Researcher: The target is a bacterial transglycosylase, with this sequence: MLSTTAFAALALQCAASVHPDTAHEVARVESGFNPYAIAEIIPKVERKPGDKGVVSYFPKTKEAALQIVNQIESRNHRYSVGLMQITSTNFANFNTTAEKMFDPCENLKVSEQILVDCYKRGGDILRGLSCYYSGNPETGTKPESDFNNTSYIQRIGFNPPDNKKTGWFLQLKMQSERRM

The starting design is a 70-residue minibinder: MTKEESKMLIKGFVSLLKKAPSVGTGKYMKELAKSYLSKEDFKEFIKQASEWADKNGTPEQKEVLKEVIQ

Structure prediction before any mutation:
């Protein structure tokens, strides 16, 4: 588990386009700062009534993590890995692998790219975070029964219209202006 | 905050100067660094960033650093 200070230092180095407070809250909600966290996504047709659609794993080593990934892949299931929970369906688009995503800095680098893309598509921080969560700029504001009827945005602690806590709106604005 | 943690953060802010700045981003970097660093650690950040920029900085990175210092 990374300390708050160690995480902030790493985020400054590896995800510079995202405010460290924003990256911190995403990592807290996604993995609890566990670089080996794995979430297996269970297809709806395979779920029993009342079952959650996600199975979580917290291996203690990269070797154990890769063994779990191999098992999940043998079941042909999607999964999310590491500090920022990079989903396996993104690996090809961002030229990465599960093994690389267990490295905290590489995980943050890919997460940054997804967050920037999502902010650009969503047009604001709320929709950007929702897009990061689901690919959809609106899903992250809707309560989910698997998470005690909380939304992703509620779990991050974002309180619209309070953008000051995260600060990431300022940083993404500066990055967007540079790239235009 | 421990001495080692302060050193890690200062290195992080120097890294931010190296990697991402364009002219006009120094105000953001200044506000961010002040929110994380004590007054003493901010001075140390400026010292280390200035030493690095004098030896290695592009004109753009030096201009951003001036914005941080203002």
């Amino acid at each position: 588990m990374l300390s708050t200070t160690a995480f902030a230092a790493l985020a400054l180095q590896c995800a510079a386009s995202v405010h460290p407070d924003t990256a911190h809250e995403v990592a807290r909600v996604e993995s609890g700062f566990n670089p080996y966290a794995i979430a297996e996504i269970i297809p709806k047709v395979e779920r029993k009534p009342g079952d959650k659609g996600v199975v979580s794993y917290f291996p203690k080593t990269k070797e154990a993590a890769l063994q779990i990934v191999n098992q999940i892949e043998s079941r042909n299931h999607r999964y999310s890995v590491g500090l920022m929970q990079i989903t396996s369906t993104n690996f090809a688009n961002f030229n990465t692998t599960a093994e690389k995503m267990f490295d905290p800095c590489e995980n943050l680098k890919v997460s940054e790219q997804i967050l920037v893309d999502c902010y650009k598509r969503g047009g604001d921080i709320l929709r950007g975070l929702s897009c990061y969560y689901s690919g959809n700029p609106e899903t992250g504001t809707k309560p989910e029964s698997d998470f005690n009827n909380t939304s992703y945005i509620q779990r991050i602690g974002f309180n619209p219209p309070d953008n000051k806590k995260t600060g990431w709106f300022l940083q993404l604005k500066m990055q967007s202006e540079r790239r235009m | 905050m421990t001495k080692e943690e302060s050193k890690m953060l200062i290195k992080g802010f120097v890294s931010l100067l190296k990697k991402a700045p364009s002219v006009g981003t120094g105000k953001y970097m200044k506000e961010l660094a002040k929110s994380y660093l004590s007054k003493e650690d901010f001075k140390e950040f400026i010292k280390q960033a200035s030493e690095w920029a004098d030896k290695n900085g592009t004109p753009e990175q030096k201009e951003v650093l001036k914005e941080v210092i203002q």

How does it sit on the target?

Modeller: The structures and binding effects here are all computed estimates, which only experiments could confirm. The binder's first helix lies along a helix near the target's N-terminus. Binder residues Met1, Glu5, Met8, Leu9 and Phe13 cover the target's Thr5, Ala6, Ala9 and Leu12, while the binder's Leu16 meets Ala16 and its Lys19 hydrogen-bonds to the backbone of Gln13.

After a loop, the second helix presents Tyr28, Leu32 and Tyr36 to the target's Ala8, His19, Pro20 and the stretch around Gln171. Binder Tyr28 hydrogen-bonds to Gln171, and Tyr36 to Asp21.

Researcher: The first step changes the binder's phenylalanine 13 to valine and alanine 20 to serine. What happens?

Modeller: Phe13 rests on the target's Leu12, and Ala20, in the loop, grazes Arg178. The variant is predicted to bind much more weakly, with no reliable placement on the target. Valine may be too short to cover Leu12, but the mutations come together, so neither can be blamed alone. The starting sequence remains the working design.

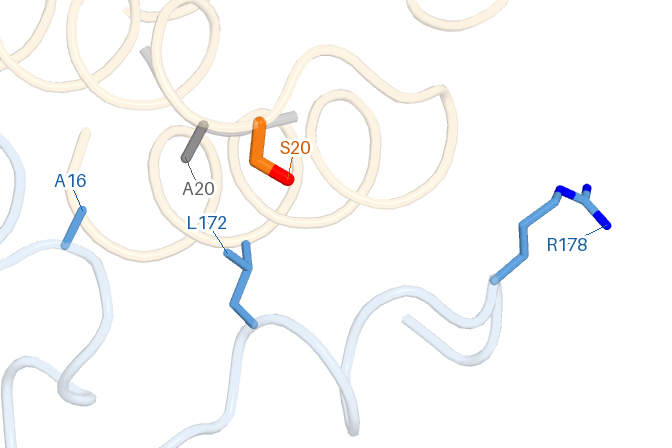
Alanine 20 to serine, with the old side chain in gray, the new one in orange and the target's Ala16, Leu172 and Arg178 in blue. The close-ups each come from a single predicted structure, whose polar contacts are dashed; some don't hold up in repeat predictions, and the text doesn't count them.

Researcher: What about tyrosine 36 to tryptophan?

Modeller: Tyr36 lies against the target's Ala8 and Pro20 and hydrogen-bonds to Asp21. With tryptophan, the design is predicted to bind much more weakly, and no convincing pose emerges. The larger ring probably fits this spot poorly, and it lacks the hydroxyl that can reach the aspartate. Tyrosine stays.

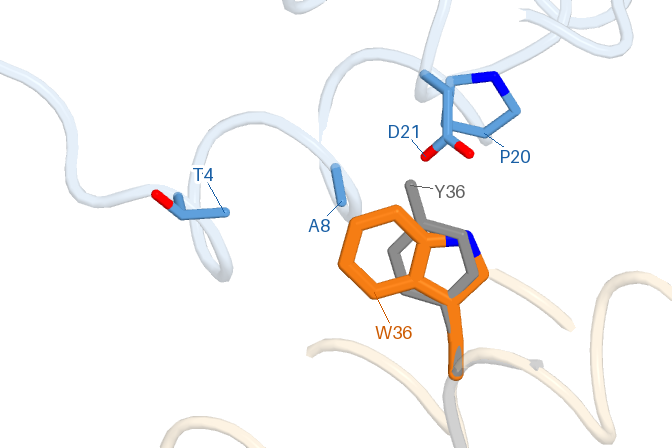
Tyrosine 36 to tryptophan, laid onto the earlier pose, with the target's Ala8, Pro20 and Asp21.

Researcher: And leucine 32 to valine, one turn back along that helix?

Modeller: Leu32 sits against the target's His19 and Pro20. The valine variant is predicted to bind far more weakly, and its position on the target is uncertain. Valine is shorter and less comfortable in a helix, so it may both fall short of those rings and unsettle the binder. The mutation is dropped.

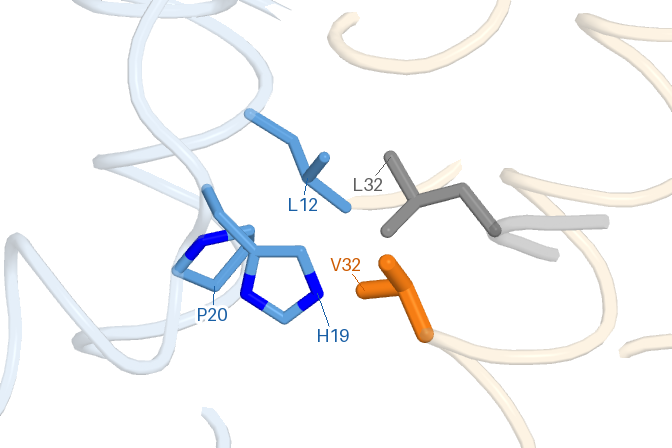
Leucine 32 to valine, near the target's Leu12, His19 and Pro20.

Researcher: Suppose lysine 19 to methionine is paired with tyrosine 36 to isoleucine.

Modeller: Lys19 donates a hydrogen bond to the backbone of the target's Gln13, and Tyr36 donates one to Asp21 while covering Ala8 and Pro20. This pair is predicted to bind much more weakly, without a dependable pose. Neither new side chain can donate a hydrogen bond, which is a plausible cause, though their shares cannot be separated. Neither is kept.

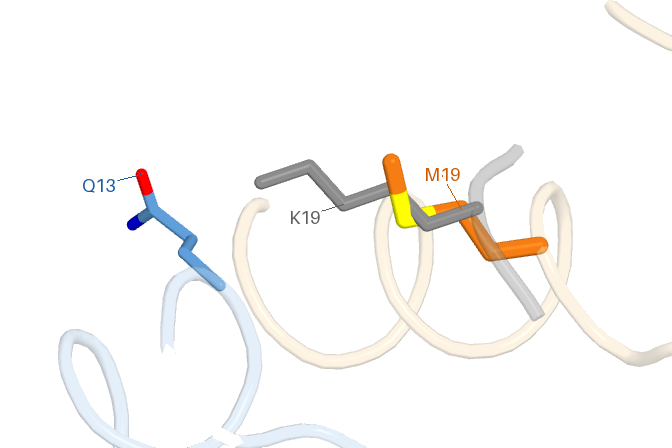
Lysine 19 to methionine, laid onto the earlier pose, with the target's Gln13.

Researcher: How do methionine 1 to proline and glycine 24 to alanine fare?

Modeller: Met1, at the binder's tip, leans on the target's Thr5, while Gly24 is in the loop and has no lasting contact. Together they give a design predicted to bind more tightly. The pose moves, Pro1 only brushes Thr5, Ala24 stays clear of the target, and the binder's Tyr28 loses touch with Met174. These contacts do not explain the gain. Both new residues restrict the backbone, so one or both might steady the binder. The working design takes on both.

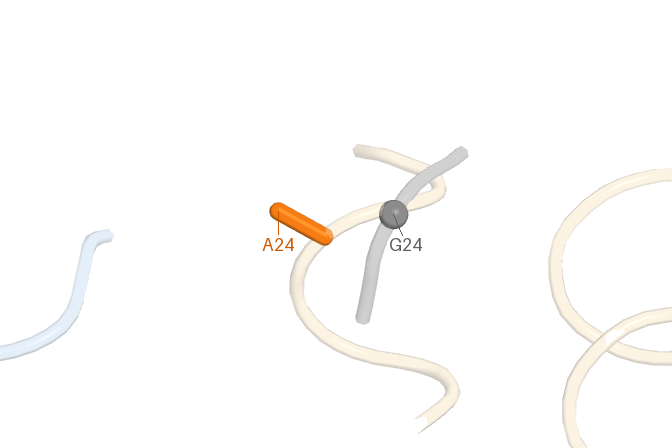
Glycine 24 to alanine, with no target residue close enough to be drawn.

Researcher: In the same loop, what does serine 22 to leucine do?

Modeller: Ser22 makes no consistent contact with the target. With leucine, the binder is predicted to bind much more tightly. The pose adjusts again, and Leu22 lightly touches the target's Lys173 and Arg178. That seems too little to account for so large a gain. A longer side chain with more carbon may help the loop settle in a favorable position. Leu22 joins Pro1 and Ala24 in the working design.

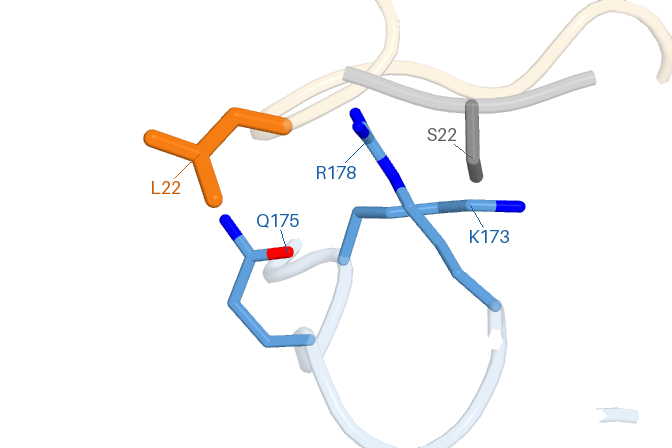
Serine 22 to leucine, with the old binder laid onto the new pose, near the target's Lys173, Gln175 and Arg178.

Researcher: Back in the first helix, what about glycine 12 to methionine?

Modeller: The binder's Gly12 just skims the target's Ala9, Leu12 and Gln13. The mutant is predicted to bind far more weakly and has no trustworthy pose. Glycine probably lets the two helices approach closely, leaving no room for a long side chain. The working design keeps it.

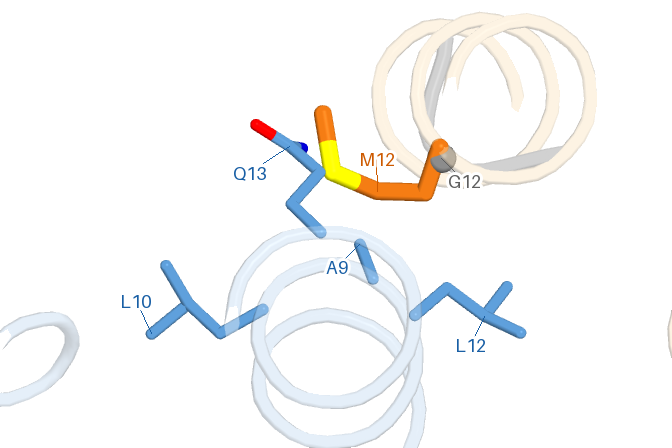
Glycine 12 to methionine, laid onto the earlier pose, with the target's Ala9, Leu10, Leu12 and Gln13.

Researcher: What comes of leucine 22 to threonine?

Modeller: Leu22 has only its light contact with the target's Lys173 and Arg178. Threonine there is predicted to make the design bind much more weakly. The binder shifts, and Thr22 finds no regular partner on the target. Threonine is short and carries a hydroxyl, like the original serine, which suggests that length matters here. Leucine stays.

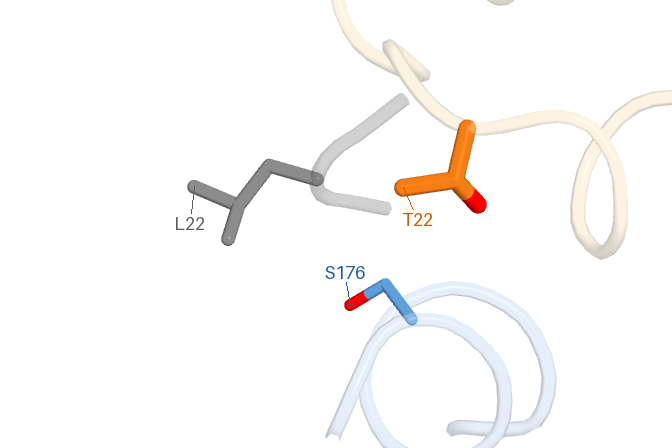
Leucine 22 to threonine, with the old binder laid onto the new pose, near the target's Ser176.

Researcher: Next come valine 23 to isoleucine and tyrosine 36 to methionine.

Modeller: In the working design, Val23 rests on the target's Ala16, and Tyr36 still engages Ala8, Pro20 and Asp21. The combination is predicted to bind more weakly. In a shifted pose, Ile23 keeps Ala16 and, along with Leu22, reaches the target's Trp168. Met36, however, only grazes Ala8 and Leu12. Losing the tyrosine's packing and hydrogen bond may outweigh the new loop contacts, although the isoleucine is not tested alone. Both are set aside.

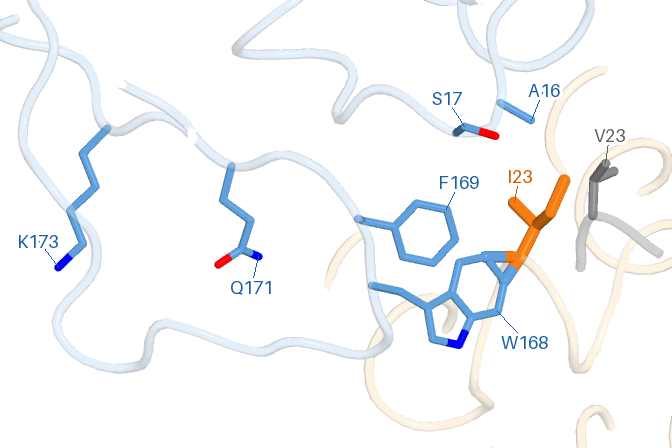
Valine 23 to isoleucine, with the target's Ala16, Ser17, Trp168 and Phe169 among the residues drawn.

Researcher: And methionine 8 to valine?

Modeller: Met8 spans the target's Ala6 and Ala9 from the first helix. With valine, the design is predicted to bind more weakly. Val8 keeps Ala9 but misses Ala6, and a new hydrogen bond from the binder's Val23 backbone to the target's Gln175 evidently does not compensate. Alanines present a low surface, which a long, flexible side chain probably covers better. Methionine is retained.

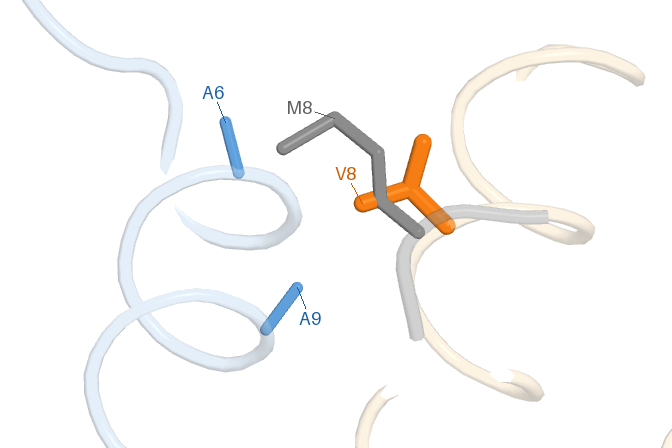
Methionine 8 to valine, facing the target's Ala6 and Ala9.

Researcher: What if leucine 22 to aspartate accompanies tyrosine 36 to isoleucine?

Modeller: Leu22 brushes the target's Lys173 and Arg178, and Tyr36 holds Ala8, Pro20 and Asp21. This variant is predicted to bind far more weakly, with no credible pose. Aspartate might seem suited to those positive neighbors, but it is short, and isoleucine gives up the tyrosine's ring and hydroxyl. Either could be responsible, and neither is carried forward.

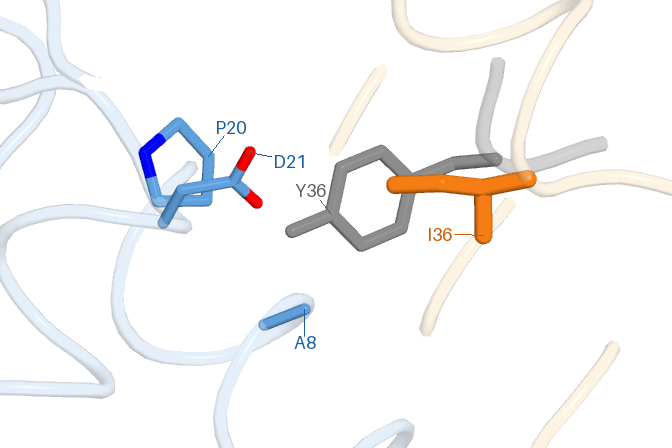
Tyrosine 36 to isoleucine, laid onto the earlier pose, with the target's Ala8, Pro20 and Asp21.

Researcher: How about leucine 22 to lysine with threonine 25 to serine?

Modeller: Both are loop residues at the interface's edge, with Leu22 skimming the target's Lys173 and Arg178 and Thr25 skimming Gln171. The variant is predicted to bind about as tightly as the working design. Neither Lys22 nor Ser25 keeps a steady contact, so those light touches appear dispensable. Lysine's long carbon chain may stand in for leucine in shaping the loop, though the paired mutation clouds that reading. The working design is unchanged.

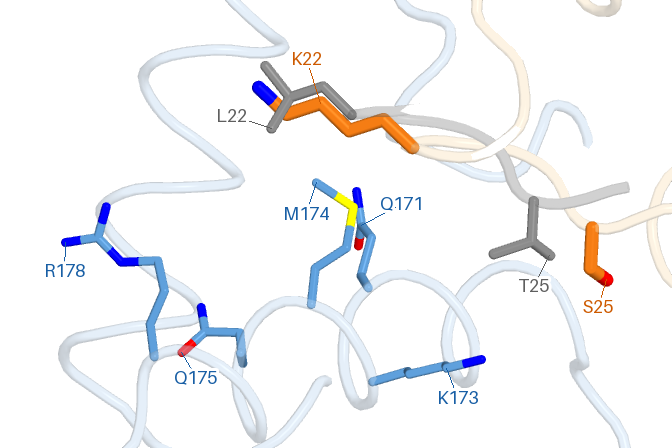
Leucine 22 to lysine and threonine 25 to serine, near the target's Gln171, Lys173, Met174 and Arg178.

Researcher: In the second helix, what does tyrosine 28 to alanine do?

Modeller: Tyr28 now nestles against the target's His19, Phe169 and Gln171. The alanine mutant is predicted to bind much more weakly. Ala28 makes only glancing contact with Thr166 and Trp168. Further along the helix, Leu32 loses the target's His19 and Tyr36 loses its packing against Pro20. The ring therefore seems to help seat the whole helix, and it stays.

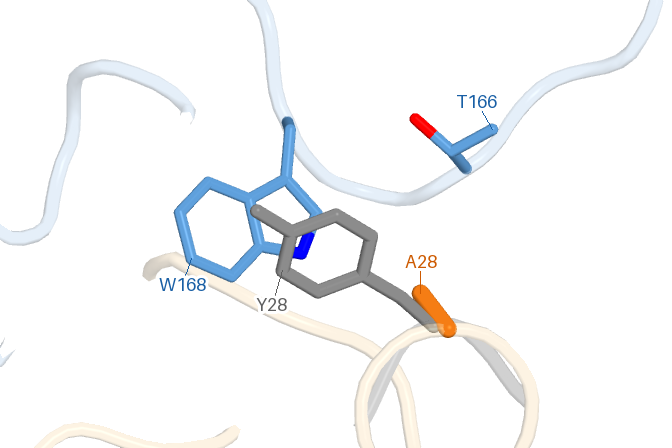
Tyrosine 28 to alanine, with the old binder laid onto the new pose, near the target's Thr166 and Trp168.

Researcher: What about glycine 12 to alanine together with phenylalanine 13 to glutamine?

Modeller: Gly12 lies just against the target's Ala9, Leu12 and Gln13, and Phe13 covers Leu12. The pair is predicted to bind more weakly. Ala12 presses more firmly on the same residues, and Gln13 of the binder still meets Leu12. As the pose moves, the binder's Leu32 gains Leu12, while its Ser15 loses the target's Gln13. Even a methyl group may nudge the helices apart, or polar glutamine may be a poorer partner for leucine. Neither mutation is adopted.

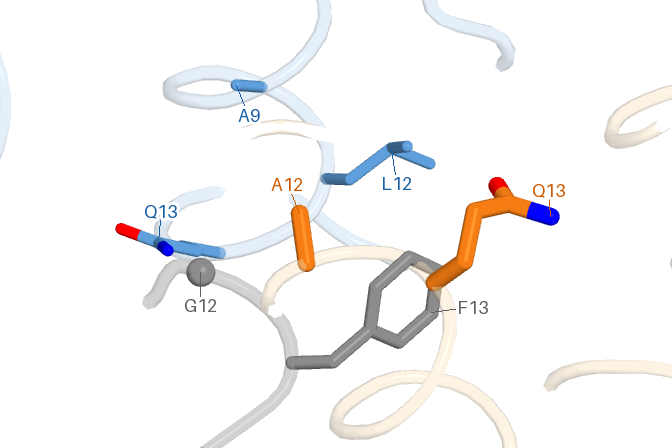
Glycine 12 to alanine and phenylalanine 13 to glutamine, with the target's Ala9, Leu12 and Gln13.

Researcher: And phenylalanine 13 to tyrosine with tyrosine 28 to leucine?

Modeller: Phe13 contacts the target's Leu12, and Tyr28 contacts His19, Phe169 and Gln171. With these mutations, the design is predicted to bind far more weakly. Tyr13 still sits on Leu12, but the pose changes and Leu28 lies against Trp168 instead of the tyrosine's partners. The resemblance to the alanine result points toward position 28, although the added hydroxyl at 13 could contribute. Both are dropped.

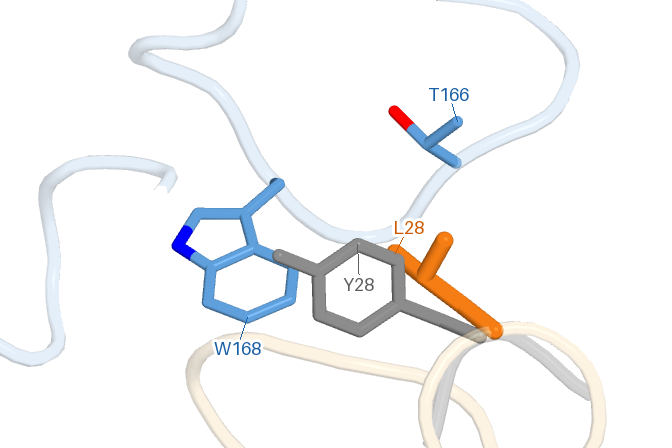
Tyrosine 28 to leucine, with the old binder laid onto the new pose, near the target's Thr166 and Trp168.

Researcher: Which design comes out best overall?

Modeller: The working design carrying methionine 1 to proline, serine 22 to leucine and glycine 24 to alanine. It is predicted to bind much more tightly than the start, with a confidently modelled interface. Its sequence is: PTKEESKMLIKGFVSLLKKAPLVATGKYMKELAKSYLSKEDFKEFIKQASEWADKNGTPEQKEVLKEVIQ

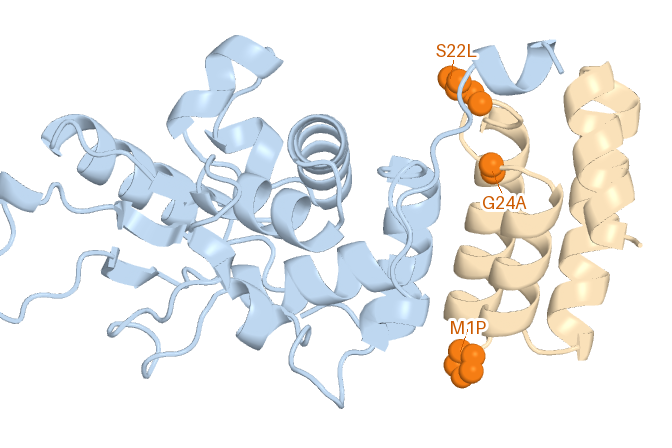
The whole final complex, with the target in pale blue, the binder in pale orange and the side chains that differ from the start as orange spheres.

Researcher: So what does this target want from a binder?

Modeller: The predictions favor a close, largely nonpolar fit along the target's N-terminal helix. That means a long methionine at binder position 8 over Ala6 and Ala9, with Leu9 beside it and glycine at 12. Phe13 on the target's Leu12 and Lys19 bonding to the Gln13 backbone also look worth keeping, though they are only changed in pairs.

On the binder's second helix, they favor tyrosine at 28 against His19, Phe169 and Gln171, leucine at 32 over His19 and Pro20, and tyrosine at 36 to pack against Ala8 and Pro20 while hydrogen-bonding to Asp21. Outside the helices, they favor Pro1 and Ala24 as a pair, and a longer side chain at 22, either leucine or possibly lysine.

They disfavor bulk at 12, short polar residues at 22, shorter side chains at 8, 28 or 32, and every replacement tried for Tyr36.